The target is a GNAT family acetyltransferase from Actinomycetes. The site combines an exposed stretch of backbone near its N-terminus with the face of a neighbouring helix, and the binder is an 85-residue minibinder. All structures and effects on binding here are presumably reasonable estimates from computation, and none has been measured.

Target sequence: MRIRGVSTADWDAVAALEAAEYGPRGLSEGRTALESRGGASPSTCFTLHHEHRLAGYLLAFPYPPDRCPDLLRPQRTVHRSDNLHLHDIVVAEDLRGRGYGRTLLHHLSATARAAGYRWISLVAVSGMDTFWAAHGYRPRTGVTPPPHYGGDAVYMSKPIRKGHPHGAQ

Starting binder: DDDDDDELSDKQFEKIMRAAVLAVKKAEEEYGGDSDKKYQISWDYEKKGDEFVVIVNVLITDEDGEEEKTIKYVFNLDDGEPVQQ

A model of the two together, with the target as the first chain:
Amino acid sequence: MRIRGVSTADWDAVAALEAAEYGPRGLSEGRTALESRGGASPSTCFTLHHEHRLAGYLLAFPYPPDRCPDLLRPQRTVHRSDNLHLHDIVVAEDLRGRGYGRTLLHHLSATARAAGYRWISLVAVSGMDTFWAAHGYRPRTGVTPPPHYGGDAVYMSKPIRKGHPHGAQ
Amino acid sequence: DDDDDDELSDKQFEKIMRAAVLAVKKAEEEYGGDSDKKYQISWDYEKKGDEFVVIVNVLITDEDGEEEKTIKYVFNLDDGEPVQQ
């Protein structure tokens, strides 16, 4: 297993995984929008490879707290924020159960600390808010995701611990 | 067995993530100031014994074509903060 940044050559495979996961749910946004997310913050976007195959990916970028990205449009603005928005995380269906999702989330947390972010936010879709609550995310009162996230979508946020010494991880 | 050979410790991943953040930030500062060009940044790493190298590729696009720049940062896996080579 190997994690690295997203390369130009990865985007076809990333878009295929995104379409397979989110297409049936009506949440797929297409390659141009995905590339715009990756380009907003390359150091906080990852690909995970199993035997040289793309096994999963994660896209995150700085975004104003309590706001949701527009799924219908590519992202053109790079925001300055101490909030890191976890936009997308997918593991290939046939490679699930290997801890790859947990590995991607672990690396996101490490990168967020290294980059000095204070919060991680996300929009839990398809009833996944219970799963994310088990990972330390809490719903943000008064924040309603746009309808294109689905009627059961929940905006959630988690603080990043600050001030830990070198060995505190 | 490829998974096992490429596995990194949590401390090593943390160091790689710090290095990647620094490397990408430097590339954005150096290349992101020309509004007539678009740039795409990617990163990767290689182990070299007790060190590792973060490799940042910058693809620069304008109306005349594409140019690729490669920036390398060398780090020690057992030491503190990363430094640029």

At the start, the binder's first helix lies against the target helix that carries His106, His107, Ala110, Thr111, Arg113, Ala114 and Ala115. The binder's first strand runs alongside target residues Arg2 to Ser7. Each round makes substitutions in the template, meaning the best design so far, and is judged against it.

Round 1 tries D6Y, E14N, M17L and Y45F. It seems from the prediction that this variant binds the target far less strongly than the template, and no reliable complex is modelled. In the template, binder Glu14 forms a salt bridge with target Arg113, Met17 rests on target His107 and Thr111, and Tyr45 makes a backbone hydrogen bond to target Arg2. Binder Asp6 has no lasting contact. Asparagine removes the charge at 14, and leucine branches closer to the backbone than methionine. Either could hurt, but the four changes cannot be separated.

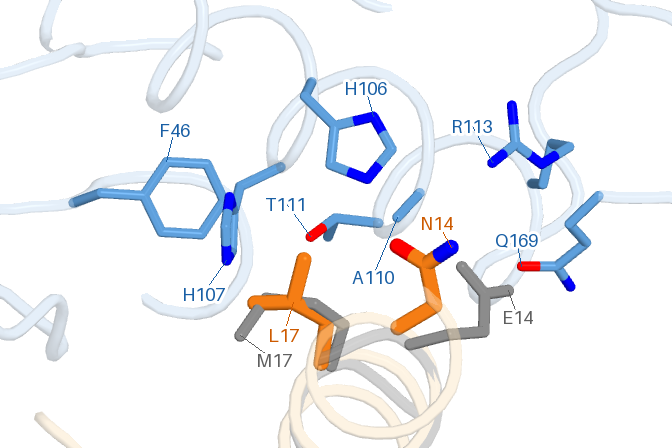
M17L and E14N near target His107, Thr111 and Arg113, with the variant laid onto the template's pose, old side chains in gray, new ones in orange and target residues in blue. The close-ups each come from a single predicted structure, whose polar contacts are dashed; some don't hold up in repeat predictions, and the text doesn't count them.

Round 2 tries D6E and F13N. The variant is predicted to bind less avidly than the template. Binder position 6, in the N-terminal loop, makes no steady contact with either side chain. On the helix, Asn13 still lies against target His107, as Phe13 does. A short amide offers the histidine less surface than an aromatic ring, which may account for the loss, although F13N is not tested alone.

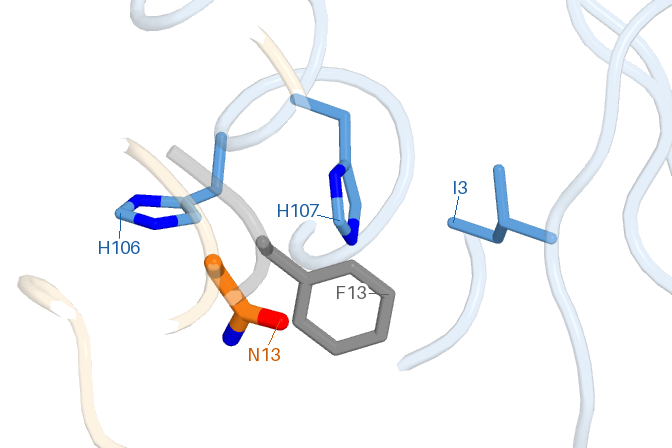
F13N beside target Ile3, His106 and His107.

Round 3 brings D3S and M17A, a pair predicted to outperform the template. Binder position 3 stays clear of the target before and after. Where Met17 reaches target His107 and Thr111, Ala17 sits against Ala110 and Thr111. A lone methyl group plausibly lets the two helices nest more comfortably, though removing a charge from the loop could also contribute. Both substitutions enter the template.

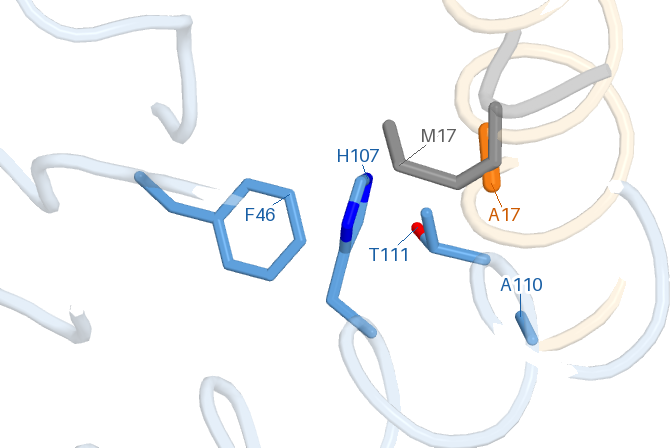
M17A with target His107, Ala110 and Thr111.

Round 4 tries F13Y, E14W, R18H and Y45E. Against the target, this variant is predicted to perform far worse than the template, with no convincing bound arrangement. Three changes fall on the binder helix, where Phe13 now covers target Thr103, His106 and His107, Glu14 meets Ala110 and Arg113, and Arg18 leans on Ala114. Several new ring shapes may be hard to accommodate together. Y45E also replaces an aromatic residue with one less suited to a strand, so the cause remains open.

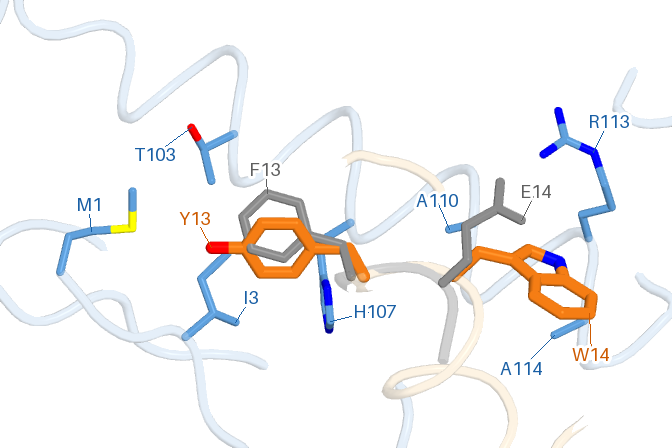
F13Y and E14W facing target Thr103, His107, Ala110 and Arg113.

Round 5 tries S42F and D44P on the binder strand. As modelled, the variant seems to bind much less strongly than the template, and it finds no dependable placement. Binder Ser42 only grazes target Val6 and Ser7, while Asp44 pairs with the charge of target Arg2 and rests on Arg4. Proline restricts the backbone and lacks an amide hydrogen, so it probably distorts the strand between Trp43 and Tyr45, both of which bond to the target. The bulk of Phe42 may add to the problem.

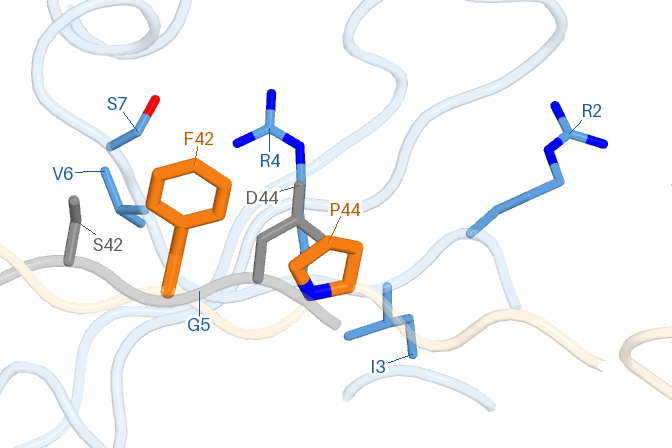
S42F and D44P along target Arg2, Arg4, Val6 and Ser7.

Round 6 tries E14S, E28S, Q40N and D44I. This variant is expected to bind far less avidly than the template. Binder Ser14 keeps only a hydrogen bond to target Arg113, and Ile44 touches target Arg4 without the salt bridge to Arg2. Ser28 loses a faint contact with target Pro42, and Asn40 brushes target Thr8 instead of Glu35. The binder shifts, losing Asp10's packing against target His106 and Tyr45's backbone bond to Arg2. Weakening the helix and strand contacts together may be what lets it slip.

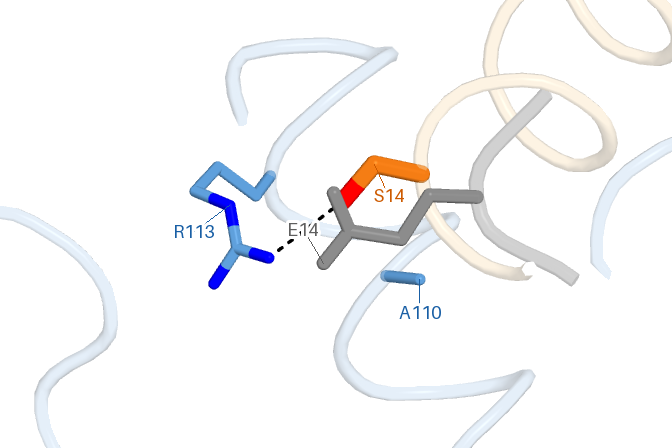
E14S next to target Ala110 and Arg113.

Round 7 brings W43N and D44E, predicted to underperform the template by a wide margin and yielding no trustworthy complex. Binder Trp43 normally lies against target Arg4, Gly5 and Phe46, pairs its backbone with Gly5, and hydrogen-bonds to the backbone of Pro42. Asparagine cannot replace the broad surface of an indole. That is the likelier cause, since Glu44 retains the charge with which Asp44 engages target Arg2, but neither change is isolated.

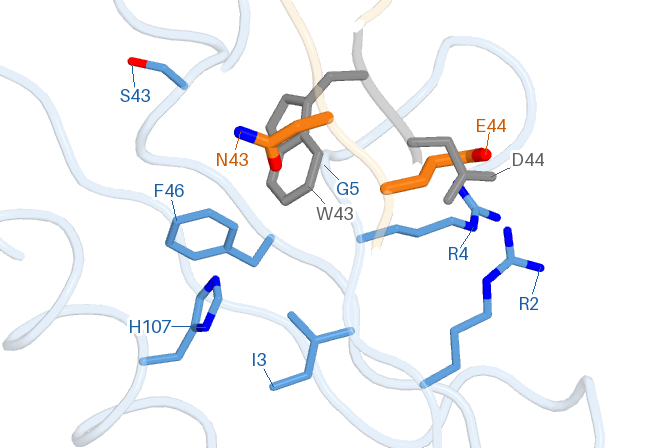
W43N and D44E beside target Arg2, Arg4, Gly5 and Phe46.

Round 8 tries F13Q and E14Y. Against the target, the variant is expected to perform better than the template. Binder Gln13 exchanges the ring's packing for a hydrogen bond to target His106. Tyr14 gives up the salt bridge and spreads over target Ala110, Arg113 and Ala114, while binder Asp10 stops packing against His106. Glutamine reaches farther than the asparagine of round 2, and a flat ring suits a patch of alanine methyls and an arginine's hydrocarbon stem. Either may explain the gain, and both are carried forward.

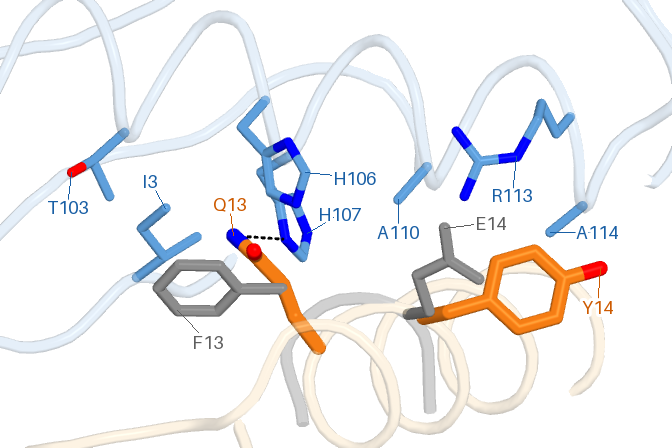
F13Q and E14Y with target His106, Ala110, Arg113 and Ala114.

Round 9 tries D6E and Y14D. It seems from the prediction that this variant binds about as strongly as the template. Binder position 6 skims target Met1 either way. Asp14 replaces the ring contacts with a salt bridge to target Arg113 and a hydrogen bond to His106. Binder Val21 gains target Thr111 and Ala114, Asp10 trades its hydrogen bond to His106 for packing, and Trp43 loses its bond to target Pro42. The gains and losses appear to cancel, and the template keeps Tyr14.

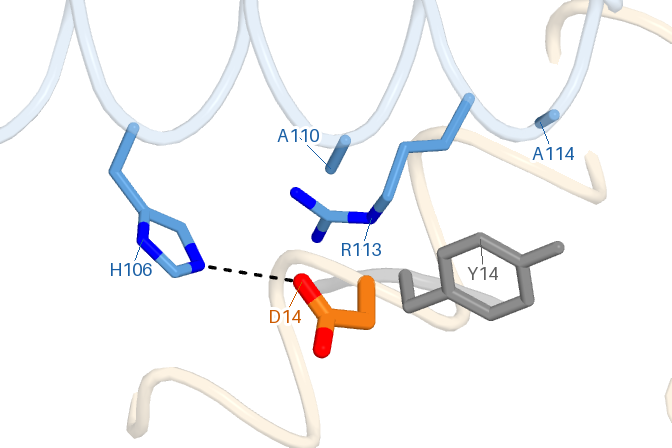
Y14D among target His106, Ala110, Arg113 and Ala114.

Round 10 tries Q13I, V21A, I41H and D44E. The variant is predicted to bind less avidly than the template. Binder Ile13 lies against target His106 and His107 but cannot keep the hydrogen bond. Ala21 loses valine's hold on target Ala115 and makes only glancing contacts nearby. His41 still meets target Pro42, and Glu44 touches Arg4 but misses the salt bridge to Arg2 despite its charge. Several modest losses may be adding up.

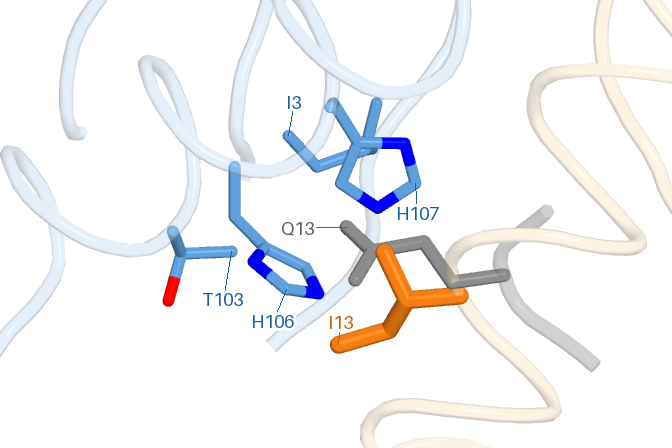
Q13I beside target Thr103, His106 and His107.

Round 11 brings Y14E, A23S, D34N and S42N, a set predicted to underperform the template. Binder Glu14 touches only target Ala110, losing the ring's coverage without restoring the salt bridge to Arg113. Asn42 keeps serine's contact with target Ser7, and Asp10 regains packing against target His106. Binder positions 23 and 34 stay off the interface. Position 14 shows the clearest loss, although serine at 23 could also weaken the binder's helix.

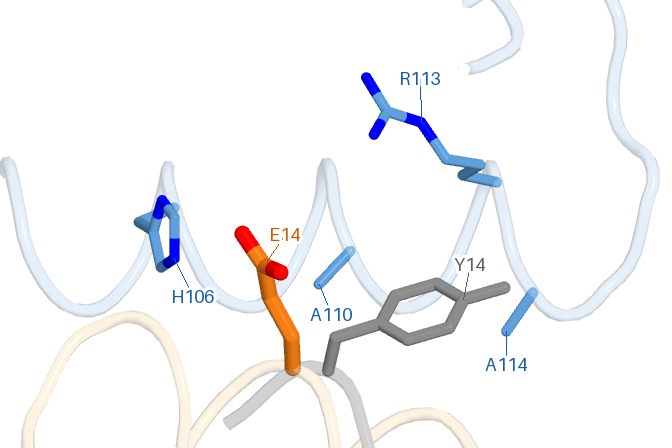
Y14E with target Ala110, Arg113 and Ala114.

Round 12 tries D4N, Q13R, D44F and G80K. Against the target, this variant is predicted to perform better than the template. Binder Arg13 hydrogen-bonds to both target His106 and His107, and packs against them and Ala110, which Tyr14 no longer touches. Its long chain and polar tip seem to combine what phenylalanine and glutamine offer separately.

Binder Phe44 rests on target Arg4 and gives up the salt bridge to Arg2, which binder Asp1 now supplies. The binder's N-terminal loop also settles in: Asn4 brushes target Met1, while Asp5 pairs its backbone with Met1 and lies against Arg2. Lys80 makes no lasting contact. No single substitution can be credited, and all four join the template.

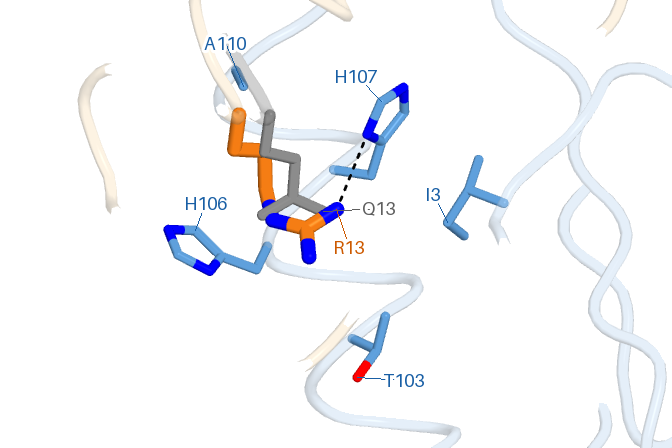
Q13R with target His106, His107 and Ala110.

Round 13 tries A17E and I41V. As modelled, the variant seems to bind far less strongly than the template, with no credible docked structure. Binder Ala17 sits close against target Ala110 and Thr111, where glutamate would probably crowd the helices and bury a charge. Valine also trims the side chain with which binder Ile41 meets target Pro42. The first looks more disruptive and fits the preference for a small residue suggested by round 3.

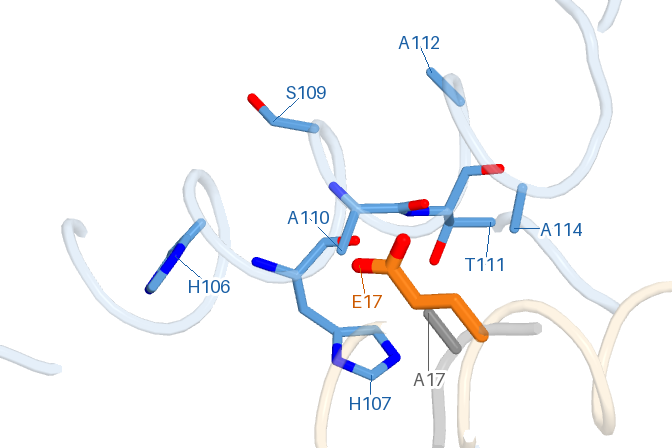
A17E near target His107, Ala110 and Thr111, with the variant laid onto the template's pose.

Round 14 tries Y14D and F75W. This variant is expected to bind less avidly than the template. Binder Asp14 again forms a salt bridge with target Arg113, replacing the ring's contacts with Arg113 and Ala114. This time the binder also loses the links from Arg13 to target His106 (the hydrogen bond), Asp1 to target Arg2, and Asp5 to target Ile3. Position 75, on the binder's third strand, stays away from the target. Since Y14D is tolerated in round 9, the decline may reflect its new neighbour Arg13 or an effect of Trp75 on the fold.

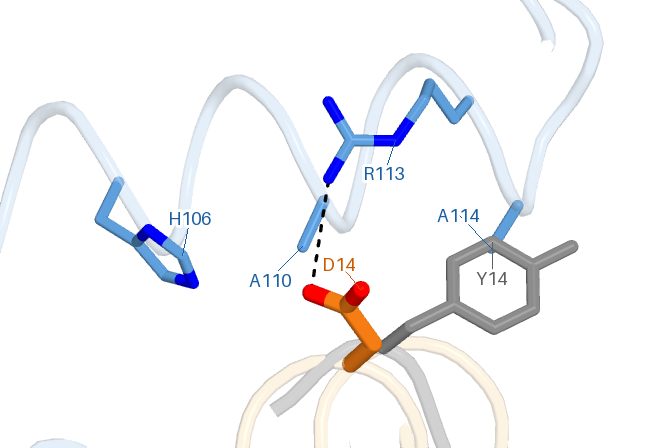
Y14D beside target His106, Arg113 and Ala114.

Round 15 brings R13P and Q40E, predicted to underperform the template. Binder Pro13 only skims target His107 and Ala110, loses both histidine hydrogen bonds, and may strain the helix. Gln40 packs against target Thr8 and hydrogen-bonds to Glu35, whereas Glu40 hardly reaches Thr8 and is presumably repelled by Glu35. The binder moves, and its Asp1 and Asp5 lose their links to target Met1 and Arg2. A new salt bridge from binder Asp6 to target Arg161 apparently does not compensate.

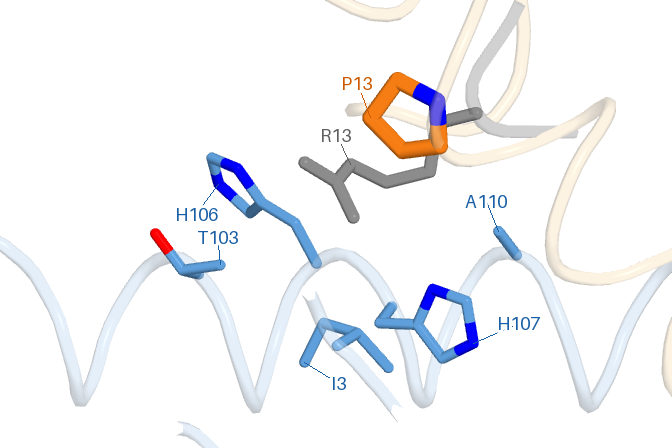
R13P next to target His106, His107 and Ala110.

The best design overall is the round 12 variant, which differs from the start by D3S, D4N, F13R, E14Y, M17A, D44F and G80K. It has a confidently modelled interface and is predicted to bind far better than the starting binder.

Final binder: DDSNDDELSDKQRYKIARAAVLAVKKAEEEYGGDSDKKYQISWFYEKKGDEFVVIVNVLITDEDGEEEKTIKYVFNLDDKEPVQQ

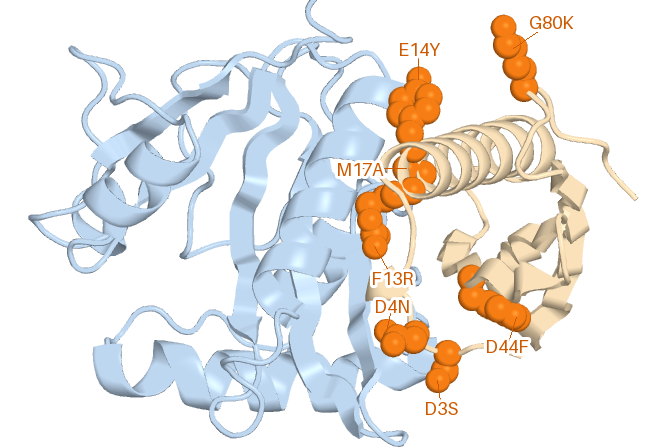
The whole final complex, with the target in pale blue, the binder in pale orange and the side chains that differ from the start as orange spheres.

Against this target, the predictions favor a binder that holds both the helix and the N-terminal stretch, though every preference comes from combined substitutions. On the binder helix, they favor a long hydrogen-bonding side chain at 13, with arginine reaching target His106 and His107, and a small one at 17 against target Ala110 and Thr111. Tyrosine at 14 covers target Arg113 and Ala114, while aspartate there keeps pace in only one setting. Binder Asp10, Arg18, Val21 and Val24 complete this face.

On the binder strand, the predictions favor keeping the large ring of Trp43 and the backbone bonds at 43 and 45, with Ile41 against target Pro42 and neutral Gln40 beside target Glu35. Phenylalanine at 44 suits target Arg4, at least when the binder's acidic N-terminal loop engages target Arg2. They disfavor proline in either contacting element, bulk or charge at 17, a small replacement for Trp43, and removing helix and strand contacts at the same time.